Target, a DUF1476 domain-containing protein: MTTRETPDMLEQRERAAESGFVHERDVAFQAHARRDRMFGRWVGHLIGLSGAAADDYGRTLMLSNVEGGSDETLLAAVRTDLAKHGVFGVRATEERLQRKLERLGALADAHLRG

Starting design, a 69-residue minibinder: SEEDRRVLGRILRRVRRRAAELVRPFLIRQARAAGREPPPDPLGTPAGRRVLRERVEPLSRTARRLVAS

Predicted complex (target, then binder):
Amino acid sequence: MTTRETPDMLEQRERAAESGFVHERDVAFQAHARRDRMFGRWVGHLIGLSGAAADDYGRTLMLSNVEGGSDETLLAAVRTDLAKHGVFGVRATEERLQRKLERLGALADAHLRG
Amino acid sequence: SEEDRRVLGRILRRVRRRAAELVRPFLIRQARAAGREPPPDPLGTPAGRRVLRERVEPLSRTARRLVAS
């Protein structure tokens, strides 16, 4: 008898699971956006932007990706912009871009989770 | 600005669609974990609408902040 959940205990557990689900998804959304903005700011510096212009590039890249993008579309847009500005070689390889995105993702996640 | 408002509108529609795609399987799993048969339309129930709204509201707030920043 003591192993059977009461209706109230079940409801409390369900509410806790719902709260955790909602919170985790919002943190993930914020982390993704933060990562993309930091990544775009870094790319902006590679193409010769600075200060507010680099920040604006990062913001635009983030908003475009949030609106309907993926890591793949983000990286493709960045590769196009790097090529347009003559940035080639070691600083612009697919591997380096992916590693930077991964490191910035880890930083963004750590920042939001404390 | 007018452009920011258009961007925000598109983001909010995506946020709601994405939230529905995530909430539905969550509700099905939750019902089964509780020993209940999931309803045929989990998002159409009062509980489903509440969870979806609760999921969407913080994302909407975040999206507005991102556009304003």

The site was mostly helical. One stretch of the target presented acidic E14, E18 and D26 among nonpolar F21, V22, F29 and A33. Another ran from R59 through M62, L63, V66 and E67 into a loop at G68 and G69. The binder laid two helices across this surface.

All structures and binding outcomes here were predicted by computation, and none came from an assay. Each variant was made from, and compared with, the working design, meaning the best one so far. Swapped residues always belong to the binder.

## Variant 1: Q30→R, R64→E, V67→I

Binder Q30 hydrogen-bonded to the backbone of target E14, and V67 made a backbone hydrogen bond with target R59. R64 had no steady partner. For this variant, binding probably deteriorated sharply. No reliable pose emerged, so the cause could not be traced to any one swap.

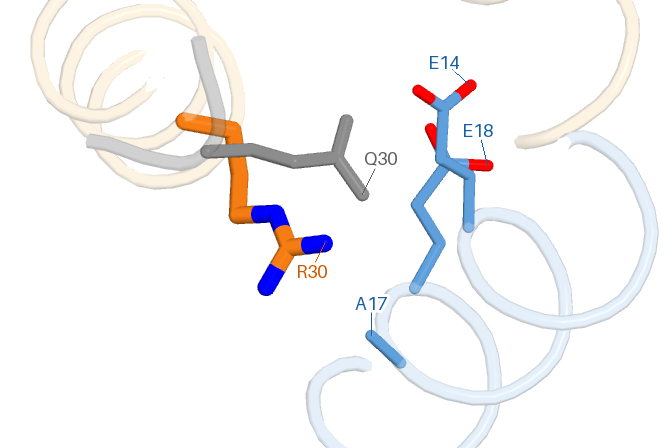
Q30→R is shown near target E14, A17 and E18, with the old side chain gray, the new one orange and target residues blue. In every panel, a dashed line is a polar contact in that particular model; a bond that most other predictions lack is treated as absent in the text.

## Variant 2: R10→I, R14→A, R36→K

R10 and R36 formed salt bridges with target E67 and E14, respectively, while R14 hydrogen-bonded to the backbone of target V66. Carrying these swaps, the design was predicted to be a far weaker binder. Its placement became uncertain, perhaps because one salt bridge was removed and the other altered.

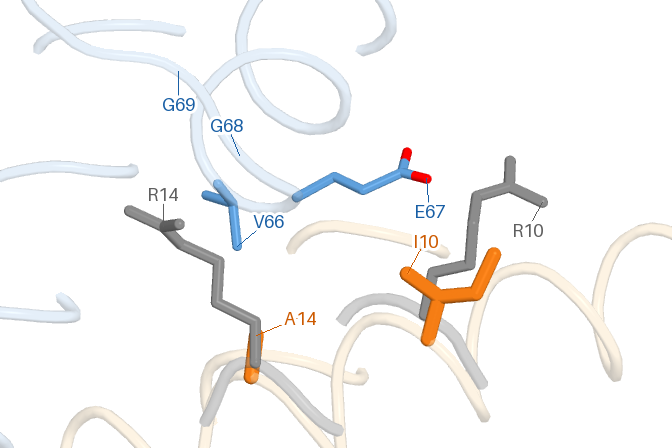
R14→A and R10→I are overlaid on the earlier pose, beside target V66, E67 and G68.

## Variant 3: F26→N, T62→I, L66→W

F26 lay against target A17, E18 and F21, T62 hydrogen-bonded to target D26, and L66 touched target A33 and M62. The interface was likely much worse than the working design's. No dependable complex was found. Lost aromatic packing, a missing hydroxyl or crowding by tryptophan could each have contributed.

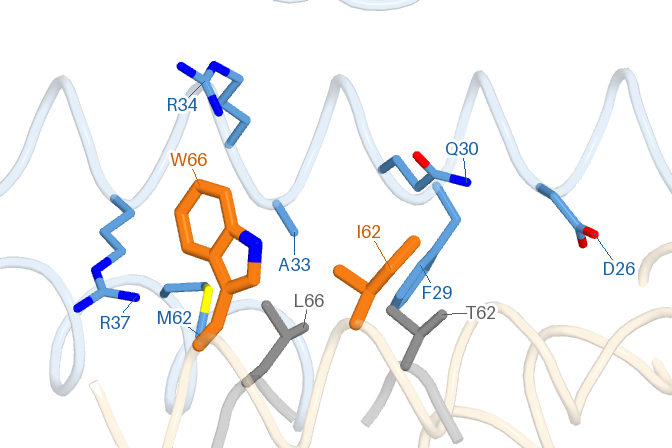
L66→W and T62→I appear with target D26, F29, A33 and M62.

## Variant 4: A34→I, R36→Y, R50→K

A34 grazed target L10 and E14, while R36 and R50 formed salt bridges with target E14 and E18, respectively. The computed verdict was strongly destabilizing for binding. The new contacts were unresolved, but tyrosine cannot form arginine's salt bridge, and the shorter lysine may have reached its partner poorly.

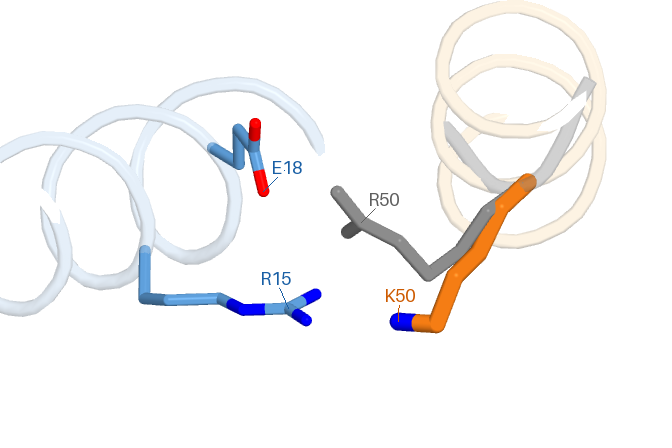
R50→K is overlaid on the earlier pose, near target R15 and E18.

## Variant 5: I11→M, R14→Y, F26→T

On the first helix, I11 touched target L63, V66 and E67, R14 met target V66 through G68, and F26 leaned on target F21. With these swaps, much predicted affinity was lost. The binder had no clear placement, possibly because two separate patches were disturbed at once.

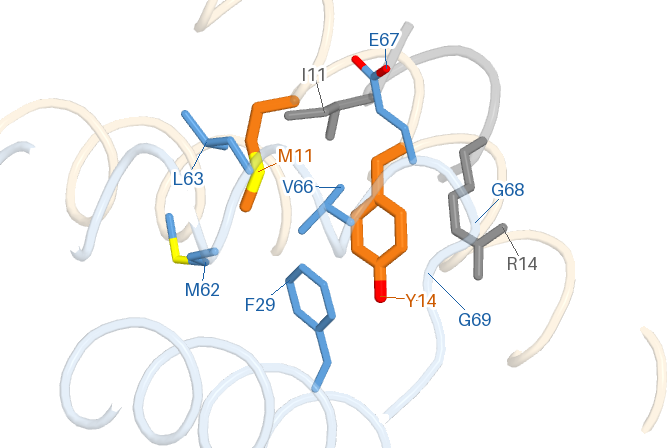
R14→Y and I11→M are shown with target L63, V66, E67 and G68.

## Variant 6: L22→I, Q30→H, A63→E

L22 brushed target F21 and R25, binder Q30 bonded to the backbone of target E14, and A63 just reached target F29. Binding to the target probably worsened greatly. No trustworthy pose showed why, although a charged glutamate beside an aromatic ring was one plausible liability.

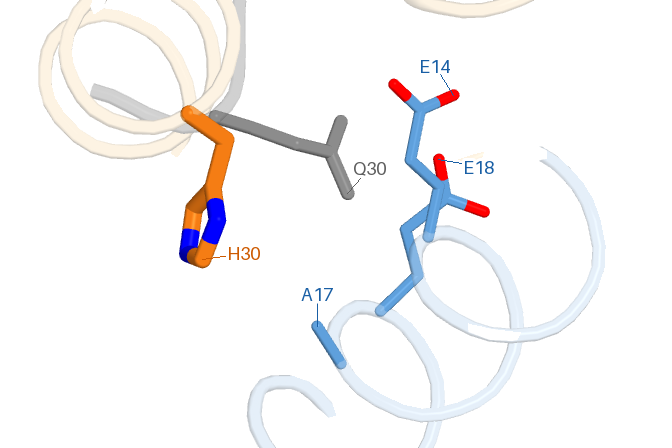
Q30→H is superimposed on the earlier pose, with target E14, A17 and E18.

## Variant 7: L22→I, R50→Q, T62→I

L22 lightly touched target F21 and R25, R50 paired with target E18, and T62 hydrogen-bonded to target D26. This variant was probably a much weaker binder than the working design. Its geometry was uncertain, but removing partners for two target carboxylates may have been costly.

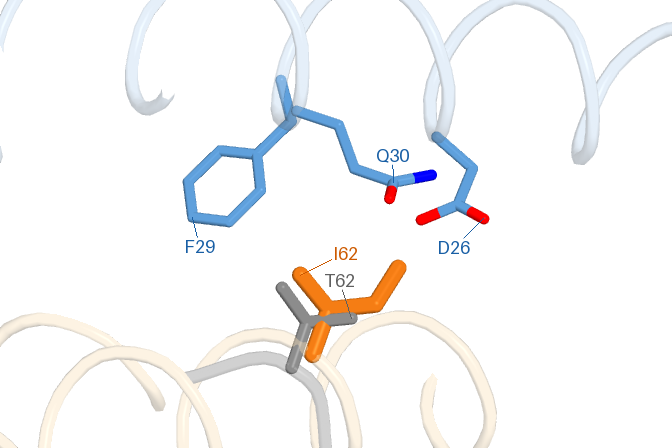
T62→I appears beside target D26, F29 and Q30.

## Variant 8: A63→Y

A63, on the second helix, made only glancing contact with target F29. The predicted interface was far poorer with tyrosine, and no convincing pose remained. This single swap suggested that there was too little room for a large ring. A lightly contacting alanine does not necessarily mark a cavity that can be filled.

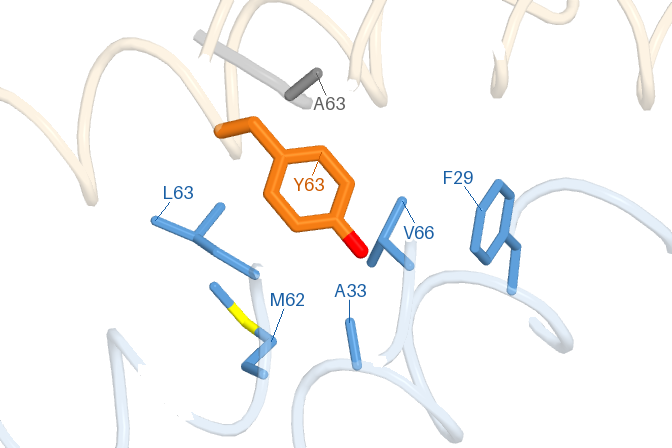
A63→Y is shown among target F29, A33, M62, L63 and V66.

## Variant 9: R14→T

R14 hydrogen-bonded to the backbone of target V66 and rested against target E67 and G68. The swap was predicted to stabilize binding, and this variant became the working design.

T14 touched target E67 and hydrogen-bonded to its backbone, while binder R18 gained contact with target G68. The shorter side chain may have let R18, one helical turn away, approach the loop, where glycines leave the backbone accessible.

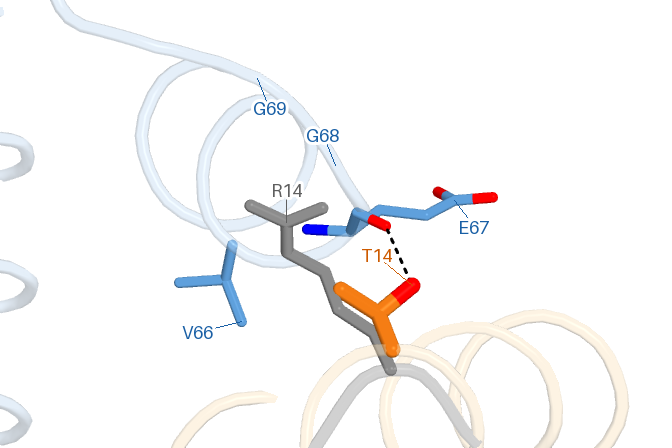
R14→T is shown beside target V66, E67, G68 and G69.

## Variant 10: F26→P, Q30→M, E54→T

F26 contacted target E18 and F21, binder Q30 bonded to the backbone of target E14, and E54 skimmed target R15 and V22. As a result of these swaps, expected affinity fell steeply. No pose was dependable. Proline could have distorted the first helix, and methionine lacks glutamine's hydrogen-bonding amide.

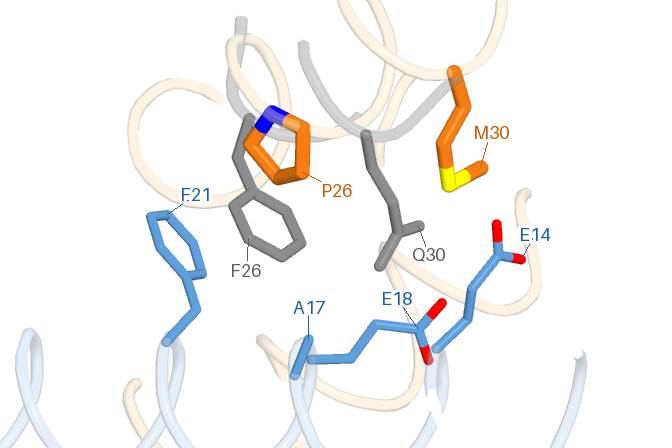
F26→P and Q30→M are overlaid on the earlier pose, near target E14, E18 and F21.

## Variant 11: R18→N, L59→N, R65→Y

R18 hydrogen-bonded to the backbone of target G68 and G69, L59 sat against target F29, and R65 grazed target Q30. Binding probably deteriorated severely. The contacts could not be assigned, but a short, polar asparagine seemed ill suited either to reaching the loop or to covering a phenyl ring.

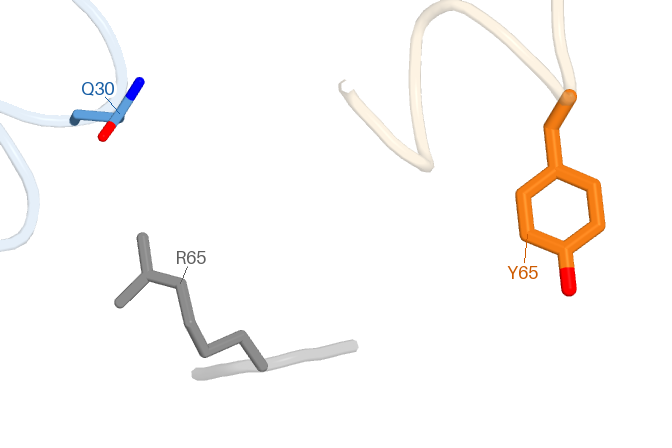
R65→Y is superimposed on the earlier pose, beside target Q30.

## Variant 12: F26→L, R55→G, L66→A

F26 touched target E18 and F21, R55 bonded to the backbone of target R25, and L66 met target F29, A33 and M62. With all three shortened, the binder was probably far weaker. It lacked a reliable pose, perhaps because packing surface was lost and glycine loosened the second helix.

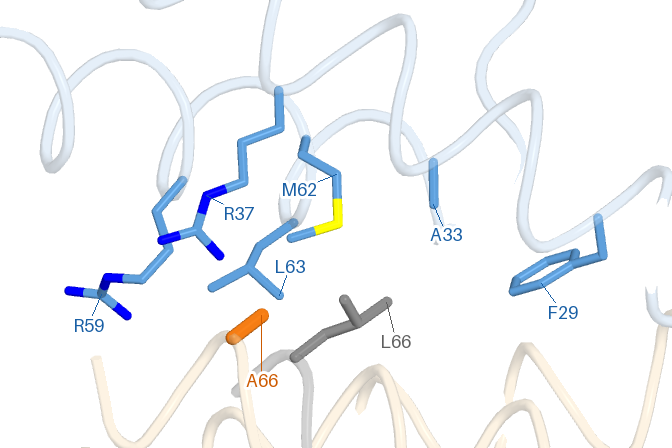
L66→A appears with target F29, A33 and M62.

## Variant 13: R50→F, R55→Q, T62→G

R50 formed a salt bridge with target E18, R55 lay along target R25, and T62 touched target F29. The interface was likely far inferior to the working design's. With no clear pose to inspect, the missing salt bridge and a glycine within the helix were only suspects.

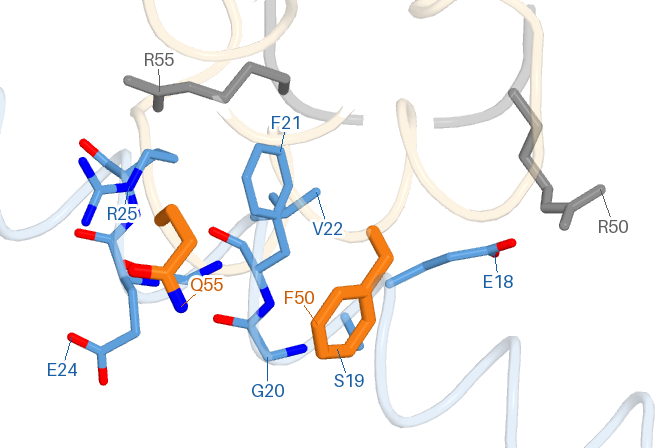
R55→Q and R50→F are overlaid on the earlier pose, near target E18, F21, V22 and R25.

## Variant 14: V23→R, E54→R, L59→M

V23 and L59 rested on target F21 and F29, respectively, and E54 brushed target R15 and V22. The prediction was a large destabilization of binding. The complex was poorly defined. One arginine may have put charge against target F21, while the other may have been repelled by target R15.

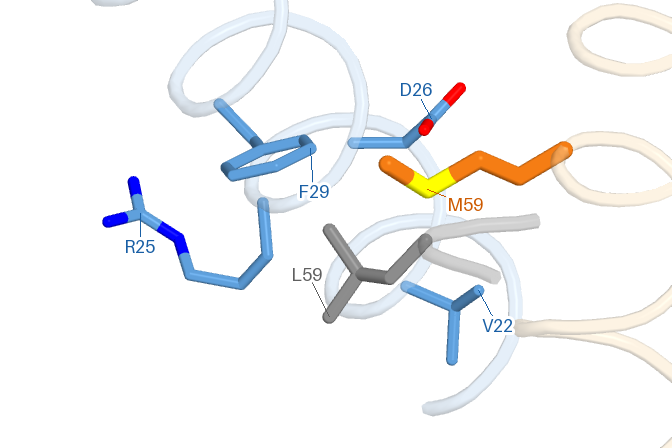
L59→M is superimposed on the earlier pose, with target R25, D26 and F29.

## Variant 15: L22→I, F26→V, R65→N

F26 pressed against target E18 and F21, whereas L22 only grazed target F21 and R25, and R65 target Q30. These swaps cost a great deal of predicted affinity and left no credible pose. Losing the ring was the likeliest cause, though that swap was never tested alone.

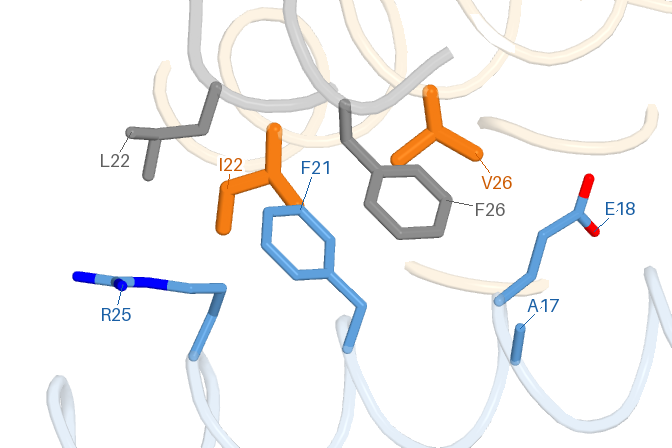
F26→V and L22→I are shown with target A17, E18, F21 and R25.

## Variant 16: V67→A

V67, near the binder's C-terminus, made a backbone hydrogen bond with target R59. For this variant, binding probably deteriorated greatly, and the pose became uncertain. The contacts did not explain this, since alanine has the same backbone groups.

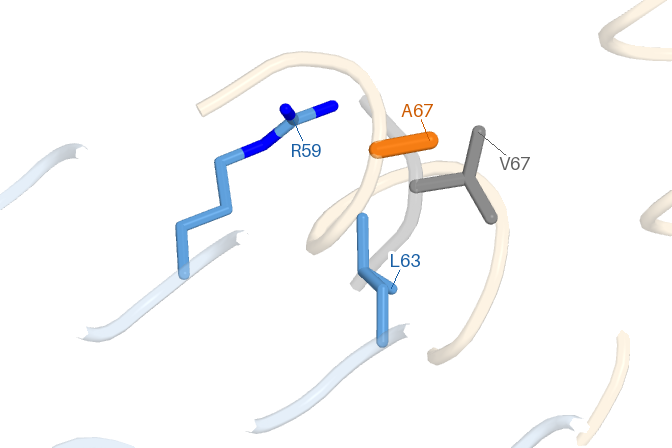
V67→A is overlaid on the earlier pose, beside target R59 and L63.

## Variant 17: T14→R, E54→M, R55→L

T14 and R55 hydrogen-bonded to the backbones of target E67 and R25, respectively, while E54 scarcely reached target R15 and V22. Carrying these swaps, the binder was predicted to be far stronger, and it became the working design.

M54 settled against target E18 and V22, and L55 against target F21, V22 and R25. The restored R14 bonded to the backbone of target E67. Binder Q30 gained a hydrogen bond to target E18, and binder A63 closed onto target F29. Binder R18 and R50 lost their packing with target G68 and R15, respectively.

Because position 14 had reverted, the gain over the starting design belonged to M54 and L55 together. Originally, binder E54 had sat near target E18, and binder R55 near target R25. The nonpolar replacements plausibly avoided both like-charge pairings while covering the target's hydrophobic F21 and V22.

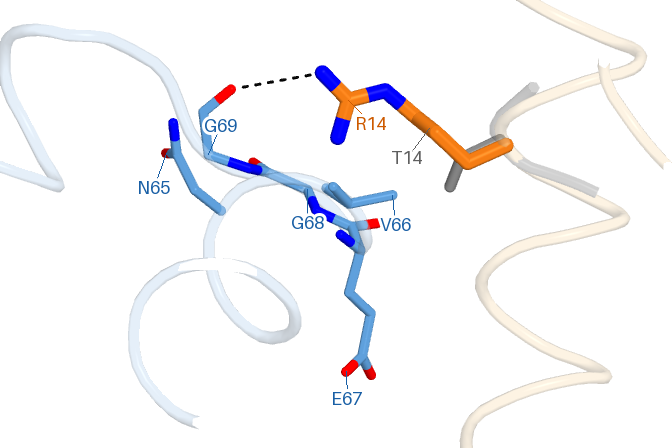
T14→R appears beside target V66, E67, G68 and G69.

## Variant 18: I11→R, L59→V, L66→K

I11 touched target V66 and E67, L59 target D26 and F29, and L66 target F29, A33 and M62. The modelled interface was much worse than the working design's. No reliable placement was found, possibly because two charged side chains now faced largely nonpolar surface, where shedding their water would be costly.

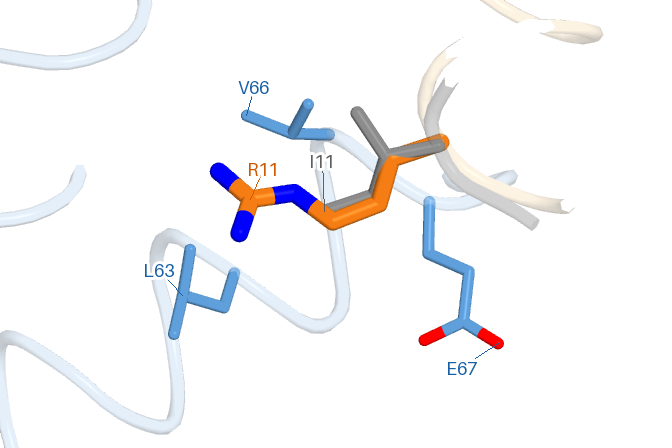
I11→R is superimposed on the earlier pose, near target L63, V66 and E67.

## Variant 19: R14→Q, L22→V, L55→T

R14 bonded to the backbone of target E67, L22 touched target R25, and L55 covered target F21, V22 and R25. The computed verdict was roughly neutral for binding, so the working design was kept.

Q14 still touched target E67 and G68, without the hydrogen bond. T55 reached only target R25, and binder M54 lost contact with target E18. However, the binder's new V22 met target F21 and R25, which may have offset those losses.

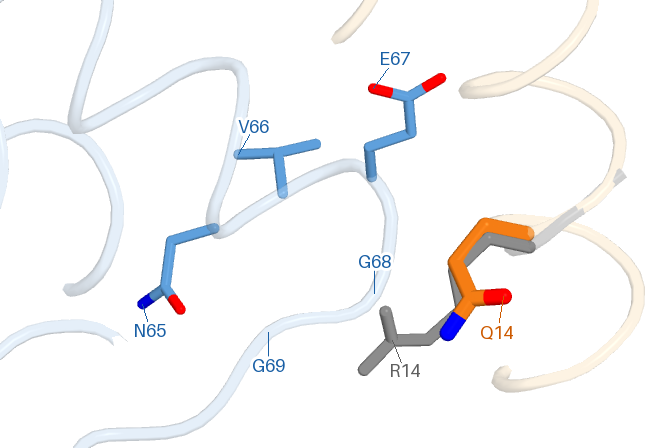
R14→Q is shown with target V66, E67, G68 and G69.

## The final design

The best design overall was variant 17: SEEDRRVLGRILRRVRRRAAELVRPFLIRQARAAGREPPPDPLGTPAGRRVLRMLVEPLSRTARRLVAS

It differed from the start only by E54→M and R55→L, and was predicted to bind far better, in a well-defined pose.

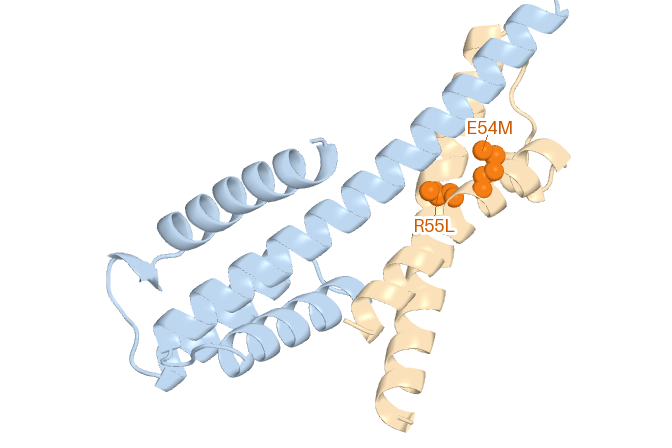
The whole final complex is shown with the target pale blue, the binder pale orange and the side chains that differ from the start as orange spheres.

## What this target wants from a binder

Most clearly, the predictions favored sizable nonpolar side chains at binder positions 54 and 55, over target F21 and V22, in place of charges matching nearby target residues. They also favored keeping the other hydrophobic contacts: binder V23 and aromatic F26 on target F21, binder L59 and L66 around target F29, and binder I11 on target V66.

Around that core, the favored designs gave the target's acids partners: binder R10 for target E67, binder R36 for target E14, binder Q30 and R50 for target E18, and binder T62 for target D26. These retained hydrophobic and polar residues were only swapped in groups, so their individual importance remained an inference.

Single swaps supported keeping a small residue at binder position 63 and valine at 67. Position 14 was more tolerant, accepting arginine, threonine or glutamine in the settings tried. The predictions argued against bulk at 63 and trimming 67 and, less directly, against charges on the nonpolar patches, lost salt bridges, and glycine or proline within the helices.